# A nanobody against a head decoration protein

The surface we are looking at belongs to the head decoration protein of Pseudodesulfovibrio. Our nanobody covers a patch of strands and loops, where aromatic and aliphatic side chains lie alongside a few charged ones.

Here is the target: MTRKYSSYTSLEQVRFVGDHPVLMKPLTLLSSGTVREVKAGTVLGKVTASDKHTEWDVSASDGSQNADLILAETVNVPASGDEKSVAYRHGEFLEIGLTFDPDANAAQILAAKDVLEAKGVYIK

And here is the starting nanobody: QVQLVESGGGSVQAGGSLRLSCAASGSFYRILEVGWFRQAPGKEREGVAALLVGIGATYYADSVKGRFTVSLDNAKNTVYLQMNSLKPEDTALYYCAAFVVLSDSSGDLSLQAYWGQGTQVTVSA

In silico complex, binder last:
């Protein structure tokens, strides 16, 4: 499997609007034992041990409690075998278009937004 | 392999409207993002509008904000640029560009940018 994006989509070859570059990266979404749909705009966290992603989970301790990326496309993740996809690692996004952990409170969501903004994922 | 086809360009008087289309065809897994660009003679190509297809987010250059609207027809795999209240300074060759996910025979994903040929928009005073 090619694991690298050709990088041309993150460079000056295509500039979409003004000073707001949209940068993407490939990733793998972990299966969870059941088929599930993960919608575009879902905030993702990274499981440190596997370097793979799942929905941002405020109650986790495996690394996925730290907001990392925004899923770029709606995908169906199989019960086993994980699913490859693409996520945004830079850009400016309206909060209304994003999905956070439904168990998160307002302070936890604010903290996640701060983490994302520090990485170049700006939320307005 | 992947082809973007613009249409809808033409000549119009100031204050008029045009709708540009960008239709994607060919062998691809999905389109993640479409952008509209323009280039007037003697100027650099500039971004006009963008649509992040999965999230539905739209972006506009300040010079067209409030006048131009990008939209998507999922059934036709076609993105539109509605241009209202056109001005002579909107005169340019307009290009569609798209970020497309390709899947090779090994199942590896790659992201590739494709450009259309351009369609001329001319706005007379």
């Amino acid at each position: 499997m090619t694991r690298k994006y050709s990088s041309y989509t993150s460079l000056e070859q295509v500039r979409f609007v003004g000073d707001h570059p949209v940068l993407m990266k490939p990733l793998t979404l972990l299966s969870s034992g059941t088929v599930r749909e993960v919608k575009a705009g879902t905030v993702l966290g990274k499981v440190t041990a596997s370097d793979k992603h799942t929905e941002w989970d405020v109650s986790a301790s495996d690394g996925s409690q730290n907001a990392d990326l925004i899923l770029a496309e709606t995908v169906n993740v199989p019960a086993s075998g994980d699913e490859k996809s693409v996520a945004y690692r830079h850009g400016e996004f309206l909060e209304i278009g994003l999905t956070f952990d439904p168990d998160a409170n307002a302070a936890q969501i604010l903290a996640a937004k701060d983490v994302l903004e520090a990485k170049g994922v700006y939320i307005k | 392999q992947v082809q973007l086809v613009e249409s809808g360009g033409g000549s119009v008087q100031a204050g008029g409207s045009l709708r540009l289309s960008c239709a994607a065809s060919g062998s691809f897994y999905r389109i993640l993002e479409v952008g509209w660009f323009r280039q007037a003679p003697g100027k650099e190509r500039e971004g006009v509008a963008a649509l992040l297809v999965g999230i539905g987010a739209t972006y506009y250059a300040d010079s067209v904000k409030g006048r131009f609207t990008v939209s998507l027809d999922n059934a036709k795999n076609t993105v539109y640029l509605q241009m209202n209240s056109l001005k002579p300074e909107d005169t340019a060759l307009y290009y569609c560009a798209a970020f497309v996910v390709l899947s090779d025979s090994s199942g590896d994903l790659s992201l590739q940018a494709y450009w259309g040929q351009g369609t001329q928009v001319t706005v007379s005073a």

Every structure and binding outcome we discuss is computed, not measured. Numbering runs sequentially along each chain, without an antibody scheme. We compare each mutant with the parent sequence, meaning the best design up to that point.

## I55F + L111W

We begin with binder Ile55, in CDR2, which rests against target Ala40, Gly41, Tyr88 and Phe93, and Leu111, in CDR3, which meets target Met24. With both made aromatic, the predicted strength of binding shrinks. The mutant cannot be placed reliably, so crowding is only a guess. We keep the parent.

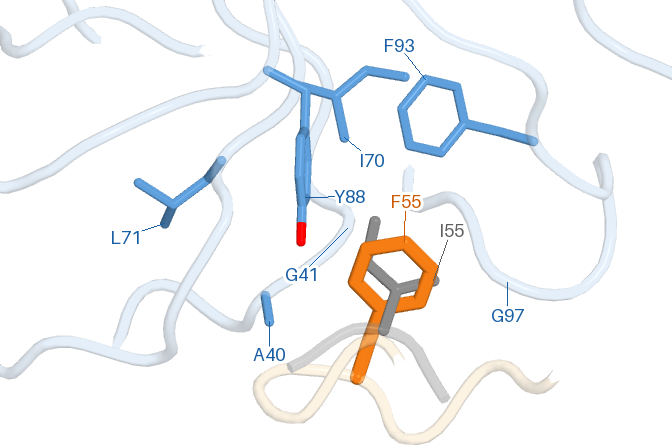
I55F near target Ala40, Tyr88 and Phe93, with the old side chain gray, the new one orange and target residues blue. Only one of the repeated predictions is pictured each time, with dashes for its possible hydrogen bonds; the text goes by what most predictions agree on, which may be fewer bonds.

## L32V + I55K

Now Ile55 becomes lysine, while CDR1's Leu32, which touches target Met24 and Val86, shortens to valine. Compared with the parent sequence, the pair is predicted to reduce affinity. Again no trustworthy pose emerges. A charge may suit Ile55's largely nonpolar site poorly, but either substitution could be responsible.

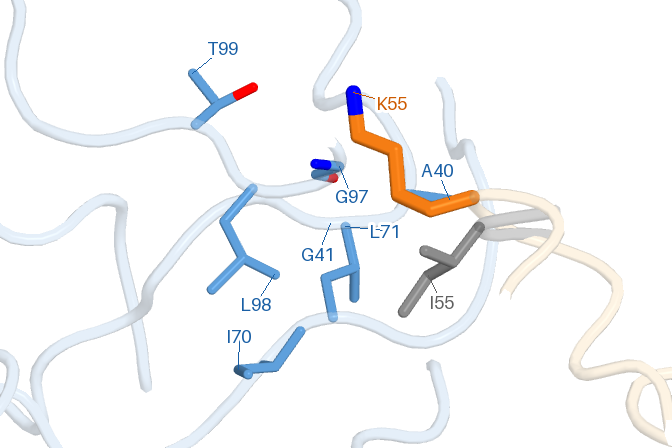
I55K, laid onto the earlier design's pose, near target Ala40, Gly41 and Leu71.

## F99G

Binder Phe99, in CDR3, lies against target Val14, Phe16 and Met24. We remove its side chain, and the computed effect is strongly favorable for binding. Gly99 only grazes target Leu11, while binder Glu33 trades target Phe16 for Leu11. Perhaps the rigid ring keeps the surfaces from settling together. F99G is carried forward.

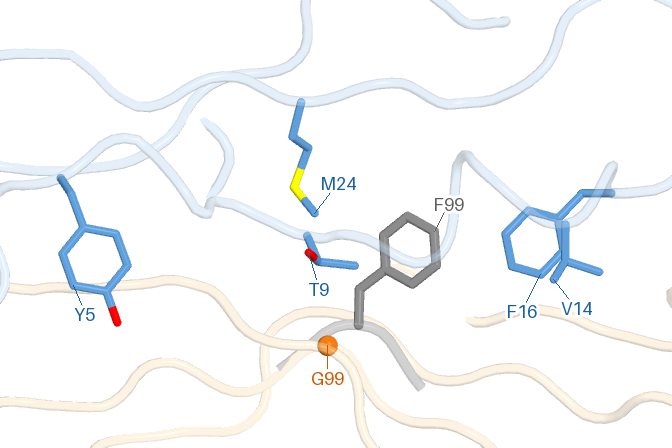
F99G with target Val14, Phe16 and Met24.

## Y29S + E33Q

In CDR1, Tyr29 has no lasting contact with the target, while Glu33 touches target Leu11 and Met24 and hydrogen-bonds to the Leu11 backbone. From what the model says, this pair likely enhances binding.

The nanobody shifts, Gln33 settles against target Phe16 and Met24, and Ser29 stays unengaged. A neutral amide plausibly costs less to bury there than a carboxylate, although we cannot separate the substitutions. Both join the parent sequence.

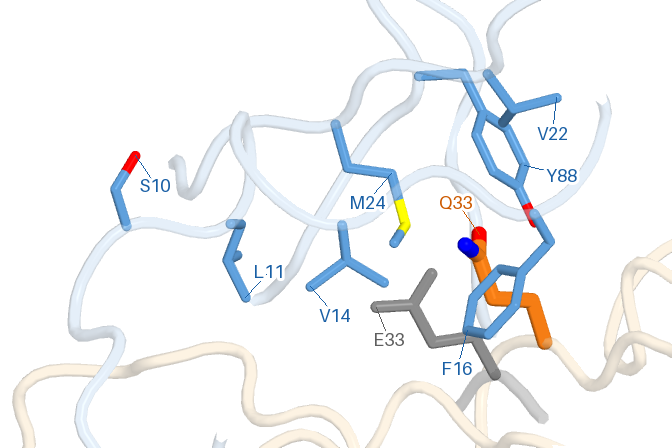
E33Q among target Leu11, Phe16 and Met24.

## Q33V + Q112S

Next, Gln33, against target Phe16 and Met24, becomes valine, and CDR3's Gln112, which brushes target Ser7, becomes serine. The predicted binding outlook is neutral. Val33 keeps the same partners, and Ser112 skims target Thr9. So the amide at 33 appears dispensable. The parent stays.

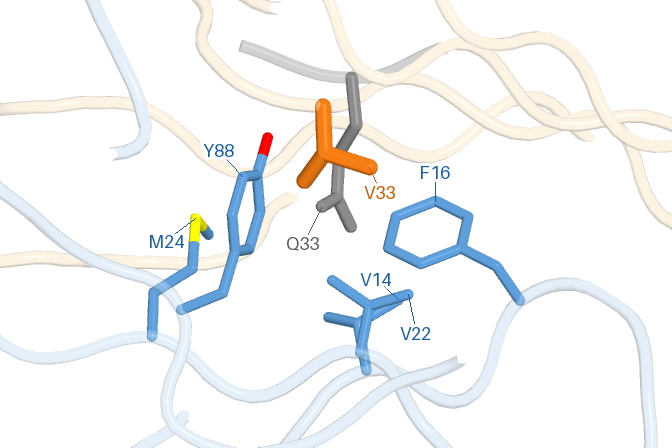
Q33V beside target Phe16 and Met24.

## L109A + S110Y

In CDR3, Leu109 leans on target Lys84 and Ser85, whereas Ser110 has no regular partner. For this mutant, the modelled strength of binding falls. The pose moves, Ala109 loses hold of the target strand, and Tyr110 reaches target Ser6. That new contact may be a poor exchange for the leucine's packing.

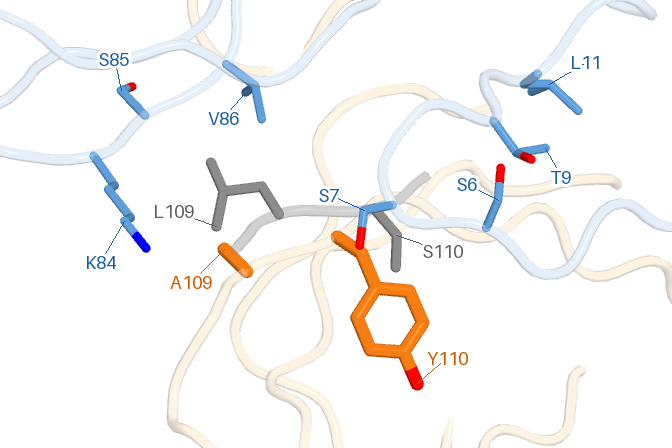
L109A + S110Y with target Ser6, Lys84 and Ser85.

## G99M + A113L

Still in CDR3, Gly99 now makes no consistent contact, and Ala113 touches target Tyr5. Enlarging both is predicted to enhance affinity over the parent sequence.

Met99 meets target Tyr8 and Met24, and Leu113 meets target Val14. Added hydrophobic packing at either position could explain the gain, and flexible methionine may fit where phenylalanine sits awkwardly. We carry both forward.

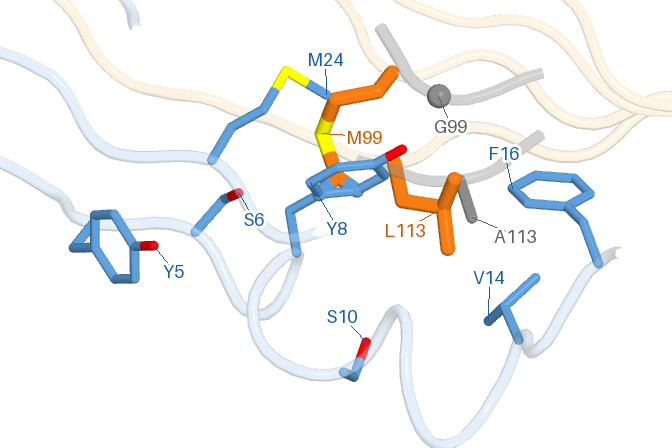
G99M + A113L with target Tyr8, Val14 and Met24.

## L111F

Binder Leu111 now sits against target Met24 and Val86. We change it alone to phenylalanine, and the computed effect on binding is unfavorable. Yet the ring keeps both partners and adds target Tyr8, Glu12, Lys25 and Pro26. The contacts don't explain the loss, a reminder that touching more need not mean fitting better.

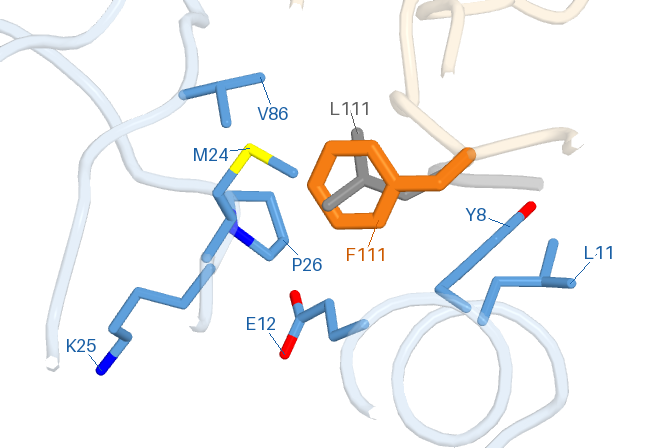
L111F among target Tyr8, Met24, Pro26 and Val86.

## Q33Y + L111Q

Here Gln33, touching target Phe16, Val22 and Met24, grows into tyrosine, while Leu111, on target Met24 and Val86, turns polar. By the model's account, this likely diminishes binding greatly.

Tyr33 adds target Tyr88 and a hydrogen bond to the backbone of target Val22. Gln111 bonds to the backbone of target Met24 but loses Val86. Meanwhile, binder Leu52 and Tyr59 lose packing against target Val22 and Glu92, respectively. The new hydrogen bonds apparently cannot repay the disturbed packing.

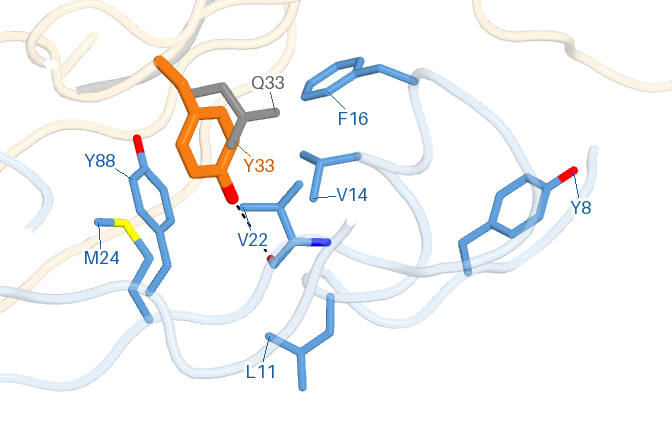
Q33Y with target Phe16, Val22, Met24 and Tyr88.

## Y59L

Tyr59, in CDR2, lies against target Val17 and Glu92 and hydrogen-bonds to the Glu92 backbone. With leucine here, the predicted binding outlook is negative. Leu59 retains only Val17, which suggests that tyrosine's reach and hydrogen bond earn its place.

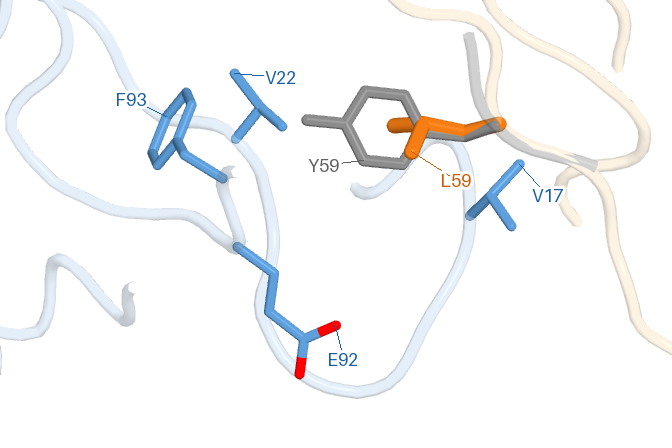
Y59L near target Val17 and Glu92.

## Q33E + G107W

We return Gln33, on target Phe16, Val22 and Met24, to glutamate, and put tryptophan at CDR3's Gly107, which just brushes target Lys84. The predicted strength of binding shrinks sharply.

Glu33 keeps target Met24 and hydrogen-bonds to target Tyr88, while Trp107 hardly reaches target Arg3. Binder Asp108 loses its salt bridge to target Lys84. A buried charge and a distorted loop could both contribute.

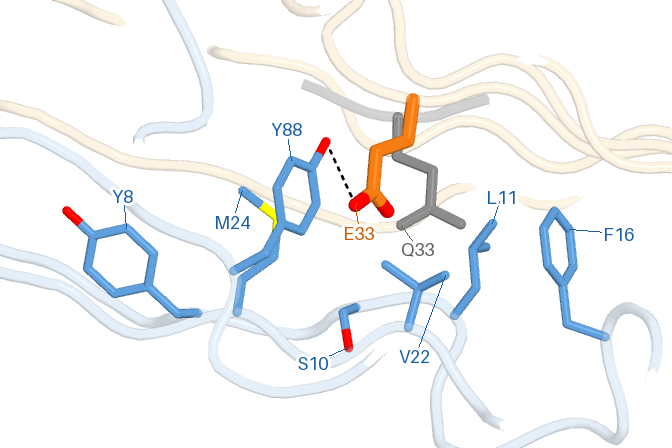
Q33E with target Phe16, Met24 and Tyr88.

## D108F

What about that salt bridge between CDR3's Asp108 and target Lys84? Compared with the parent sequence, phenylalanine at 108 is predicted to reduce affinity. The ring finds target Tyr5, and binder Met99 and Leu113 pick up target Leu11, but this packing seems worth less than the charge pair.

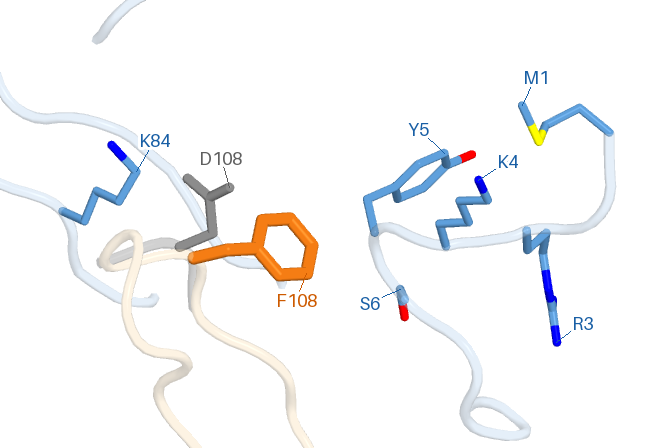
D108F near target Tyr5 and Lys84.

## S110T

Binder Ser110, without a stable target partner, gains a methyl group. The computed effect on binding is neutral. Thr110 is equally unengaged, which probably explains why this small change matters so little. We keep serine.

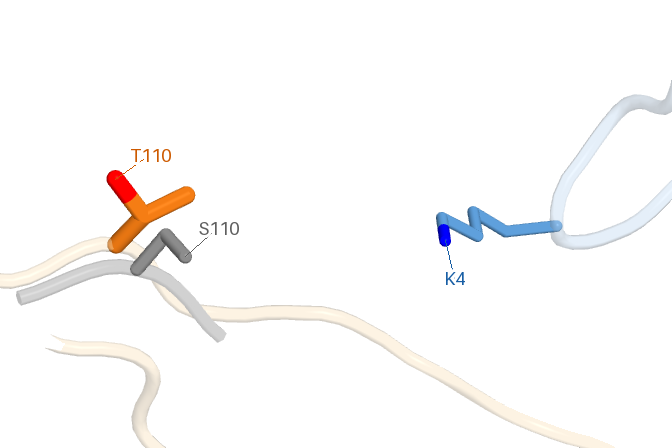
S110T with target Lys4.

## G107Y

Binder Gly107, at the edge of target Lys84, now changes on its own, to tyrosine. From what the model says, this likely diminishes binding by a wide margin.

Tyr107 merely grazes target Arg3, the nanobody shifts, and the Asp108 salt bridge disappears, as does binder Leu111's contact with target Met24. Glycine may permit a loop shape that positions these neighbours, which also fits the tryptophan mutant.

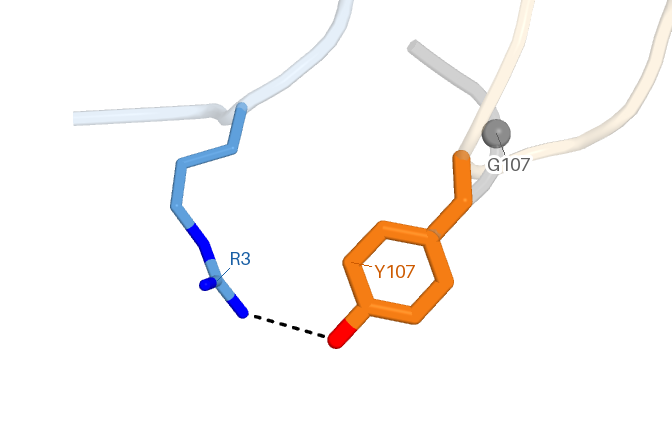
G107Y with target Arg3.

## L109K + L111D

Binder Leu109 covers target Lys84 and Ser85, and Leu111 covers target Met24 and Val86. With both charged, the predicted binding outlook is strongly negative.

In a shifted pose, Lys109 forms a salt bridge with target Glu83 and a hydrogen bond to the backbone of target Lys84, but Asp111 holds on to nothing. Losing the hydrophobic contact at 111 probably outweighs those gains.

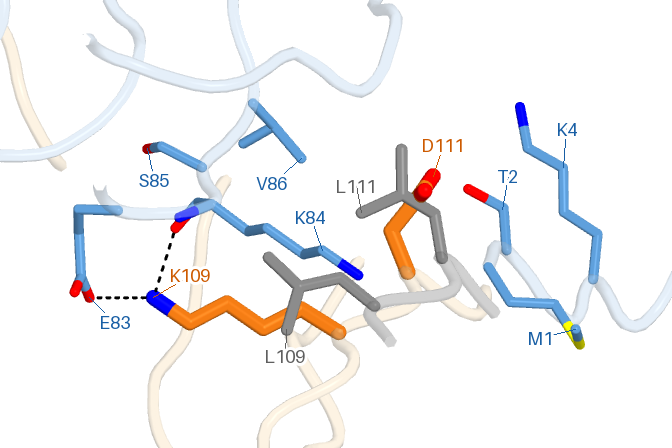
L109K + L111D with target Glu83, Lys84 and Val86.

## What this target wants from a binder

The best design overall carries Y29S + E33Q + F99M + A113L. It is predicted to bind far better than the start, with a confidently modelled interface.

Here is its sequence: QVQLVESGGGSVQAGGSLRLSCAASGSFSRILQVGWFRQAPGKEREGVAALLVGIGATYYADSVKGRFTVSLDNAKNTVYLQMNSLKPEDTALYYCAAMVVLSDSSGDLSLQLYWGQGTQVTVSA

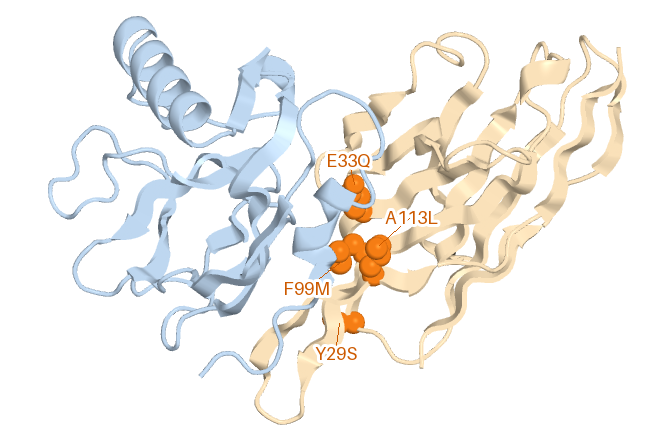
The whole final complex, with the target pale blue, the binder pale orange and side chains that differ from the start as orange spheres.

The predictions favor uncharged, moderately sized side chains around target Phe16, Val22, Met24 and Val86: glutamine or valine at binder position 33, and leucine at 111. They also favor Met99 with Leu113, though we see those only as a pair.

Around this centre, they favor binder Tyr59 reaching the backbone of target Glu92, Asp108 pairing with target Lys84, and glycine at 107. Binder Leu32, Ile55 and Leu109 supply aliphatic packing, but are changed only in combinations. Binder Arg30, salt-bridged to target Glu73, and Phe37, Ala50 and Leu52 also line the interface, and remain untested.

The predictions argue against aromatic bulk at binder positions 99, 107 and 111 and, less directly, against charge at 33, 55 and 111. On this surface, a new contact is seldom expected to help if it costs the existing packing or the salt bridge to target Lys84.